# Minibinder design against a bacterial HEPN domain-containing protein

Target sequence: MRDEIKNMLEKAERKLKSAKKLFEIGEYEDAVSRAYYAVFHAISAVLLSKGLTFSKHAQVIGAFNKEFIKTGVFPKDFTKILTRLYEDRQTGDYSYTEFPDEETTAQDIEDAQRVLSACKKYLLKLK

Starting minibinder sequence: EPIRMTPEEARAFIREARRAIRRNVDAFGPFLEMADRMEDRALARRVREALFRILAGEDNEDDD

Co-folded model of the target and the binder:
Amino acid sequence: MRDEIKNMLEKAERKLKSAKKLFEIGEYEDAVSRAYYAVFHAISAVLLSKGLTFSKHAQVIGAFNKEFIKTGVFPKDFTKILTRLYEDRQTGDYSYTEFPDEETTAQDIEDAQRVLSACKKYLLKLK
Amino acid sequence: EPIRMTPEEARAFIREARRAIRRNVDAFGPFLEMADRMEDRALARRVREALFRILAGEDNEDDD
């Protein structure tokens, strides 16, 4: 595993750990943001394993869907996870009237863990 | 730079996005970025959800 990819996975793991800590103290807005960024770094690492990098979040998401979800490398429902994480981060970052609740935040963290674990497993199997 | 769209314009935007993304999935990024710039947050959310359904191949003819 290339050092850059390893560093990206470690950053993703730290973000997810932070999300879990924030959840425990009731900081749901910050927790959903961290869960999103954990996934973002994990899928960016997977893209980098194919030599793909992008400057915009939307490009990263679109490319990961194209190269890894539509091709069957990762489960099809990952697109729905990415959708919800992206939207919940938008709400947490920009809404003054809608806030993630405990149930939503827990689901987002669980989904982020699932994606991160799958990305790590994929990258550990590369030769 | 915020973007103003009426609901009618948003429907047209989604139709254009559908054609473009089905032809070349790399179009998803630019369309999502435009949706993020919309002033109307509720409408933007609906547009983003539509874009993700198109990306997933689950956009089955909320047509028109």

All structures and binding effects described here are computed predictions, not experimental measurements.

## 1. Valine 25 to glutamine

With valine 25 changed to glutamine, predicted recognition of the target was better. Val25, in the binder's second helix, had rested against target Lys66. Gln25 kept that contact and also reached Lys70 in a target loop. A longer, polar side chain probably suited these lysines better than a short hydrophobic one. This design became the current lead.

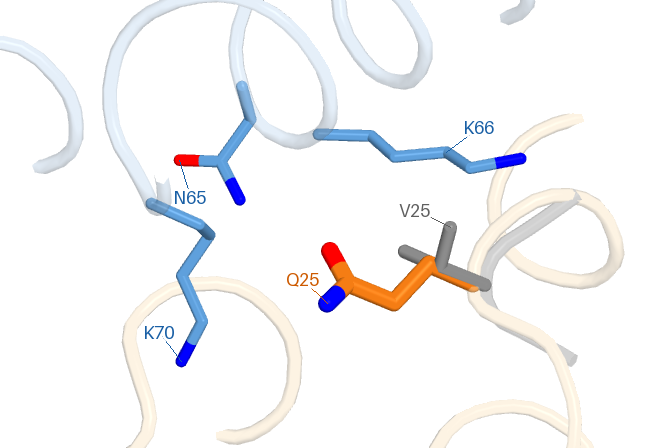
Valine 25 to glutamine, with the old side chain in gray, the new one in orange and target Asn65, Lys66 and Lys70 in blue. Here and below, any dashes link polar atoms that lie close in one sampled model; the text counts only contacts that most of the models share.

## 2. Glycine 29 to lysine

Changing glycine 29 to lysine severely compromised predicted affinity. Gly29, also in helix 2, had only grazed target Ala58 and Gln59, and the lysine variant could not be placed reliably on the target. There may have been too little room for a long side chain, whose positive charge would also sit near target Lys56. The edit was dropped.

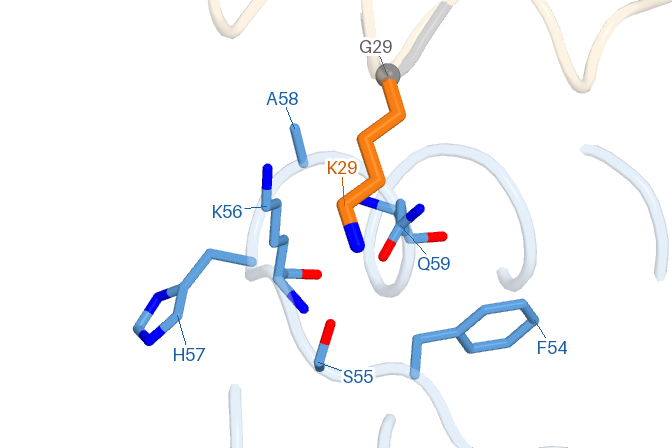
Glycine 29 to lysine, overlaid on the earlier design's pose, with target residues Phe54 through Gln59.

## 3. Aspartate 36 to leucine

With aspartate 36 changed to leucine, engagement with the target likely faded sharply. Asp36, in helix 2, had hydrogen-bonded to target Tyr86 and Gln90 and lain against the tyrosine. Leucine's side chain cannot form such bonds and hardly met either residue. Binder Arg45 also lost its contact and salt bridge with target Glu87, while binder Arg48 shifted its packing from Tyr86 to Glu87. Asp36 seemed to organize this polar patch, and it stayed.

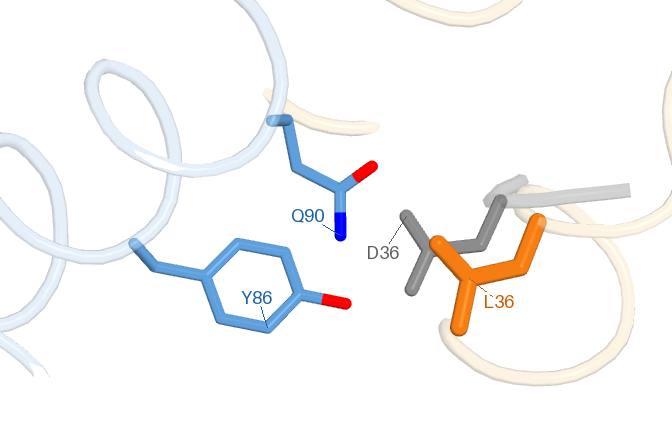
Aspartate 36 to leucine beside target Tyr86 and Gln90.

## 4. Arginine 45 to alanine and arginine 48 to tyrosine

With arginine 45 changed to alanine and arginine 48 to tyrosine, the design likely ranked far below the current lead as a binder. Both arginines, in helix 3, had formed salt bridges with target Glu87. Arg45 had also paired with target Glu98, and Arg48 had leaned on Tyr86. The variant had no dependable binding pose. Losing both positive charges facing this acidic surface was a plausible cause, though the two effects could not be separated. Neither edit was kept.

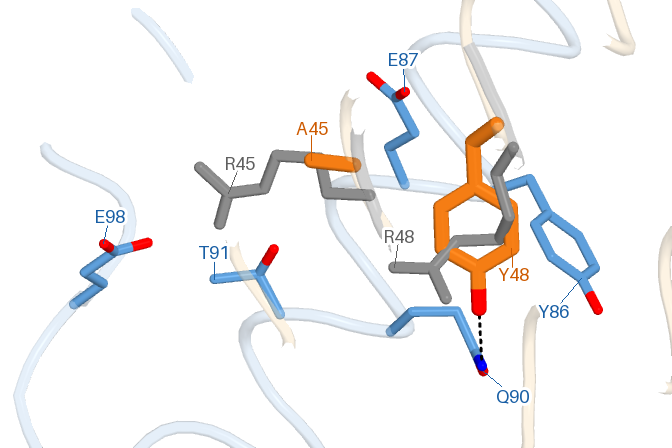
Arginine 45 to alanine and arginine 48 to tyrosine, with target Tyr86, Glu87, Gln90, Thr91 and Glu98.

## 5. Phenylalanine 52 to glutamine

In the phenylalanine 52 to glutamine variant, predicted recognition of the target was much poorer. Phe52, in helix 3, had nestled among target Ile61, Thr83 and Tyr86. With glutamine, the binder's placement became uncertain. A flexible amide was probably a poor substitute for an aromatic ring on this largely nonpolar patch, and Phe52 was retained.

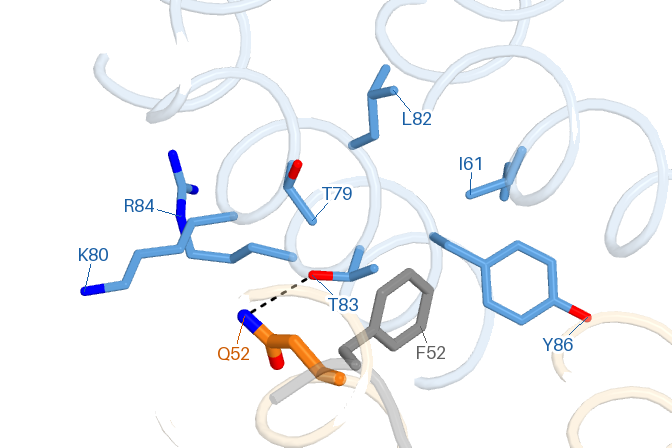
Phenylalanine 52 to glutamine among target residues including Ile61, Thr83 and Tyr86.

## 6. Arginine 48 to leucine and leucine 55 to aspartate

Changing arginine 48 to leucine and leucine 55 to aspartate greatly reduced predicted affinity. Arg48 had bridged to target Glu87 and touched Tyr86. Leu55, further along helix 3, had lain against target Asn65 and made a backbone hydrogen bond to it. No trustworthy pose emerged for the variant. Removing the salt bridge, putting a charge in place of a nonpolar contact, or both could have been responsible. Both edits were discarded.

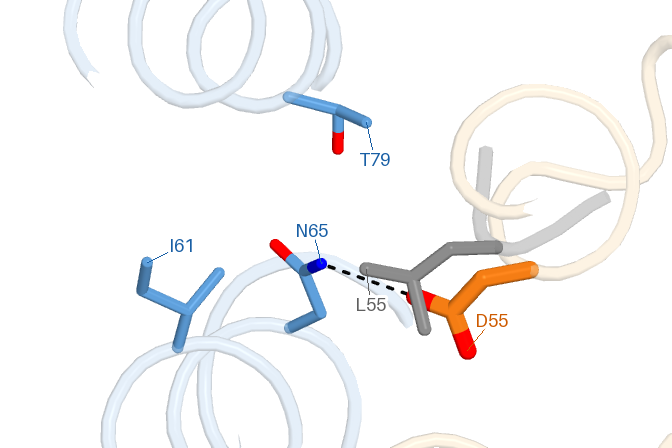
Leucine 55 to aspartate near target Ile61, Asn65 and Thr79.

## 7. Phenylalanine 52 to lysine and glutamate 58 to lysine

With phenylalanine 52 and glutamate 58 both changed to lysine, engagement with the target likely weakened greatly, and the model could not settle on a pose. The first edit removed the ring lying among target Ile61, Thr83 and Tyr86. The second, in the loop after helix 3, reversed the charge that had formed a salt bridge with target Lys80. Since design 5 had suffered from losing the ring alone, this result said little about position 58. The current lead was unchanged.

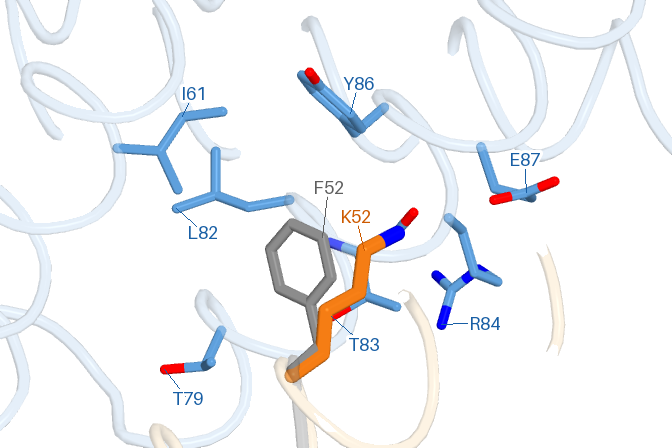
Phenylalanine 52 to lysine, overlaid on the earlier design's pose, with target residues including Ile61, Thr83 and Tyr86.

## 8. Glutamate 33 to arginine

With glutamate 33 changed to arginine, the binder was predicted to fall far behind the current lead. Glu33, in helix 2, had touched target Lys56 and Ala58, whereas the arginine variant gave no reliable complex. Although Glu33 had formed no salt bridge, a bulkier, positive side chain beside Lys56 may have caused repulsion or crowding. Glutamate stayed.

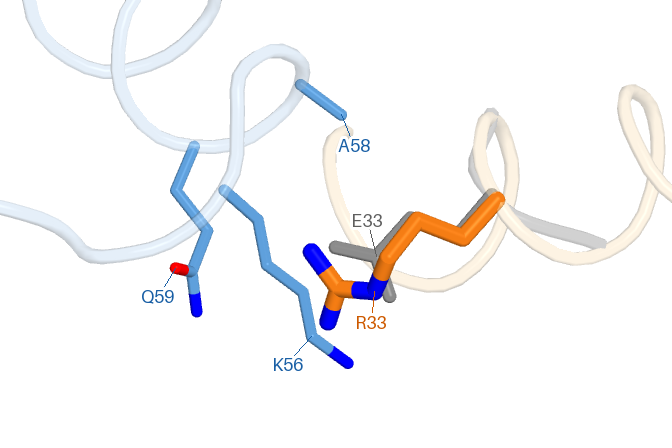
Glutamate 33 to arginine, overlaid on the earlier design's pose, with target Lys56, Ala58 and Gln59.

## 9. Glycine 29 to alanine

In the glycine 29 to alanine variant, modelled recognition of the target improved. Where glycine had scarcely reached target Ala58 and Gln59, Ala29 sat against both. Its methyl group apparently filled a gap too small for the lysine of design 2, and alanine also favors a helix more than glycine does. This design became the current lead.

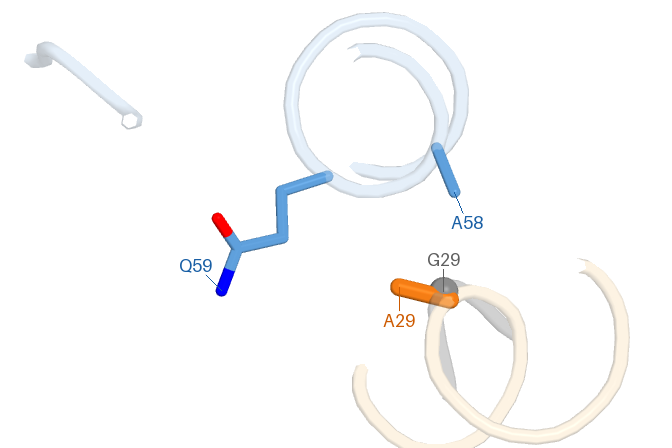
Glycine 29 to alanine facing target Ala58 and Gln59.

## 10. Glutamate 49 to tyrosine and leucine 55 to isoleucine

Changing glutamate 49 to tyrosine and leucine 55 to isoleucine, both in helix 3, boosted predicted affinity. Glu49 had made no lasting contact with the target, and Tyr49 only brushed Thr83 and Glu87. Ile55 preserved leucine's packing and backbone hydrogen bond with target Asn65 and added contact with Thr79. That extra packing may have helped, as may removing a negative charge near Glu87, but neither edit was tested alone. Both were carried into the current lead.

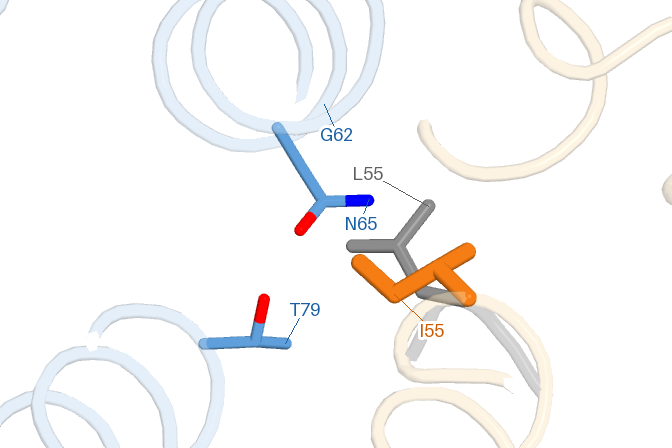
Leucine 55 to isoleucine beside target Gly62, Asn65 and Thr79.

## 11. Arginine 48 to tryptophan

With arginine 48 changed to tryptophan, engagement with the target was predicted to drop steeply. Arg48 had lain against target Tyr86 and Gln90 while forming a salt bridge with Glu87. Trp48 touched all of these but could not pair with the charge. Binder Phe28 gained contact with target Ile61, and binder Phe52 with Leu82, yet the added packing apparently could not replace the salt bridge. Arg48 was retained.

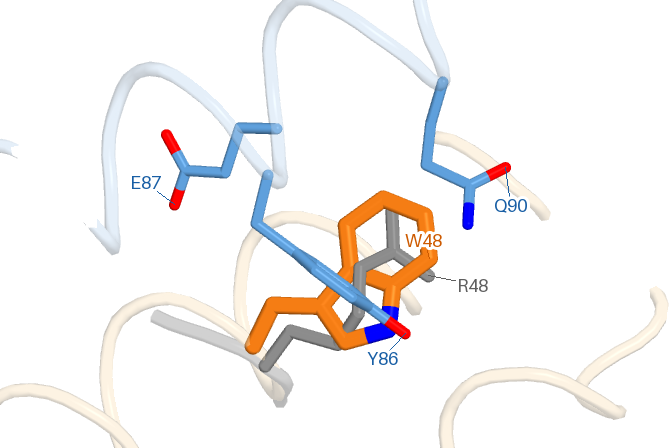
Arginine 48 to tryptophan against target Tyr86, Glu87 and Gln90.

## 12. Leucine 32 to isoleucine

With leucine 32 changed to isoleucine, the design likely ranked below the current lead as a binder. Both side chains, projecting from helix 2, met target Ala58 and Tyr86, so the contacts did not explain the difference. Isoleucine branches closer to the backbone, which may have worsened the fit or made the helix less stable. The edit was not adopted.

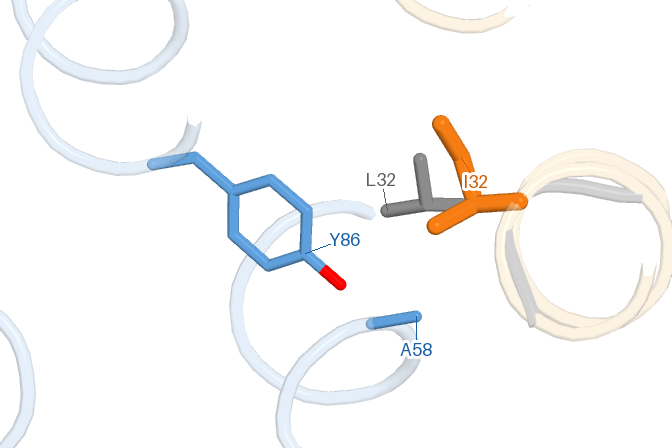
Leucine 32 to isoleucine with target Ala58 and Tyr86.

## 13. Arginine 45 to tryptophan

In the arginine 45 to tryptophan variant, predicted recognition of the target was far poorer. In the current lead, Arg45 lay against target Glu87 without its earlier salt bridges, and Trp45 touched the same residue. The contacts gave no clear explanation, but a positive charge may still have been useful near this acidic surface. Arg45 stayed.

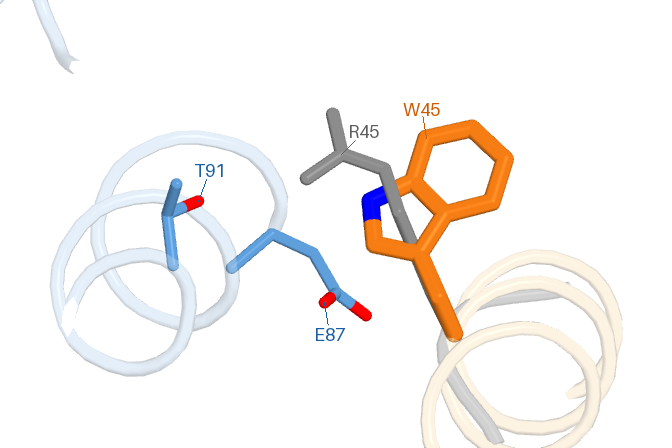
Arginine 45 to tryptophan near target Glu87 and Thr91.

## 14. Leucine 32 to valine

Changing leucine 32 to valine lowered predicted affinity. Val32 still met target Ala58 and Tyr86, but binder Gln25 lost contact with target Lys70, and binder Glu33 with Ala58. Valine is shorter than leucine and shares isoleucine's branching next to the backbone, so it may have altered how helix 2 sat on the target. Leucine was kept.

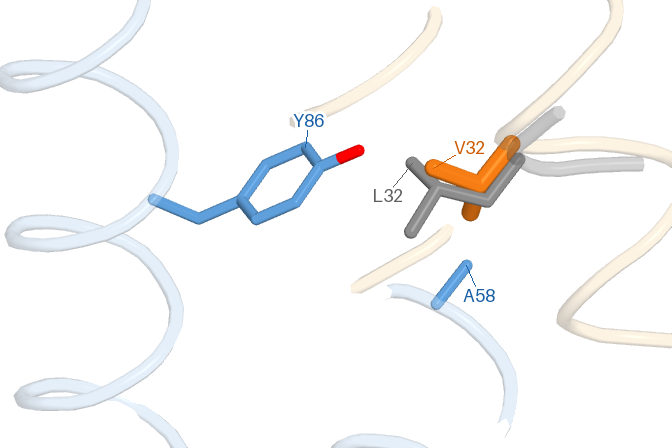
Leucine 32 to valine with target Ala58 and Tyr86.

## 15. Arginine 45 to tyrosine

With arginine 45 changed to tyrosine, engagement with the target likely faded, though less than with tryptophan. Tyr45 touched target Glu87 just as arginine had. Both aromatic replacements removed the positive charge, and the smaller, more polar tyrosine was perhaps easier to accommodate. The current lead stood.

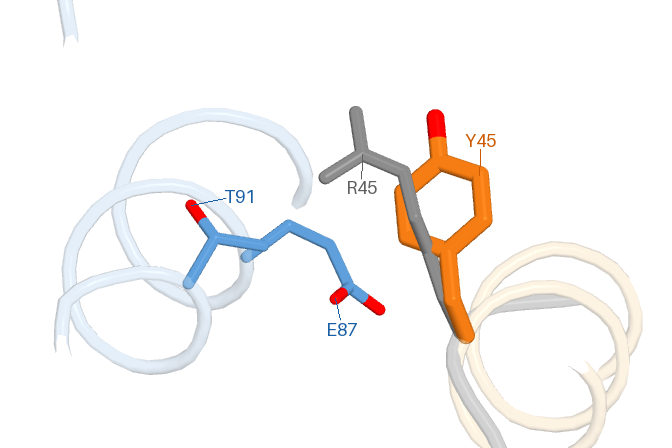
Arginine 45 to tyrosine near target Glu87 and Thr91.

## 16. Phenylalanine 52 to tryptophan

With phenylalanine 52 changed to tryptophan, the binder was predicted to trail the current lead. Trp52 kept the contacts with target Ile61, Thr83 and Tyr86, reached Leu82 and hydrogen-bonded to Glu87. However, binder Arg48 lost its contact with Tyr86, suggesting that the larger ring crowded its neighbor. The edit was dropped despite its added contacts.

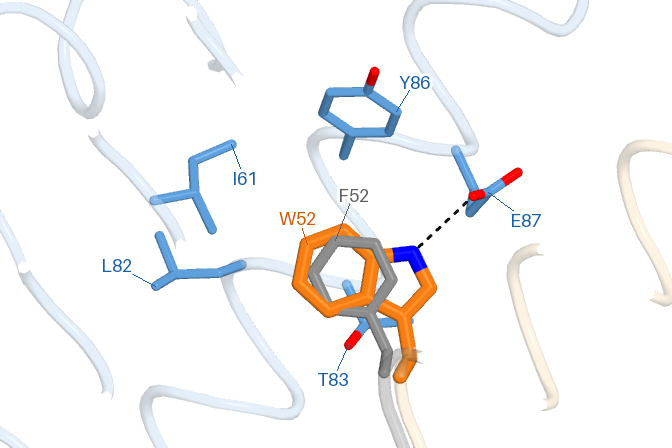
Phenylalanine 52 to tryptophan among target Ile61, Leu82, Thr83, Tyr86 and Glu87.

## The resulting binder

Design 10 was the best overall, with a confidently modelled interface and much better predicted binding than the starting binder. It carried valine 25 to glutamine, glycine 29 to alanine, glutamate 49 to tyrosine and leucine 55 to isoleucine.

Final sequence: EPIRMTPEEARAFIREARRAIRRNQDAFAPFLEMADRMEDRALARRVRYALFRIIAGEDNEDDD

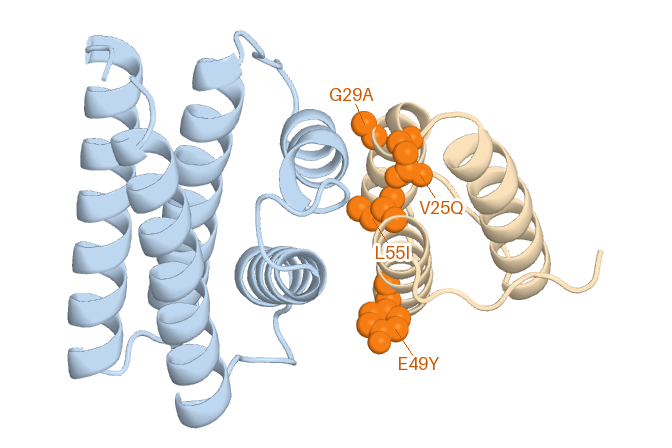
The whole final complex, with the target in pale blue, the binder in pale orange and side chains that differ from the start as orange spheres.

## What the target wants from a binder

The predictions favored a closely fitted nonpolar center built from binder helices 2 and 3: Phe52 against target Ile61, Thr83 and Tyr86, Leu32 against Ala58 and Tyr86, and a small Ala29 facing Ala58 and Gln59. Beside it, they favored specific polar partners, with binder Asp36 hydrogen-bonding to target Tyr86 and Gln90, and binder Arg45 and Arg48 facing Glu87.

Around the edges, the target's lysines were met by polar or acidic binder residues: Gln25 at Lys66 and Lys70, Asp26 at Lys66, and Glu58 at Lys80, though the last two were never edited alone. Tyr49 and Ile55 were favored as a pair.

The predictions argued against long, positive side chains at binder positions 29 and 33, isoleucine or valine at 32, leucine at 36, aromatic rings at 45 or 48, and a polar or larger residue at 52. Extra contacts did not help when they came at the expense of an existing salt bridge or a neighbor's packing.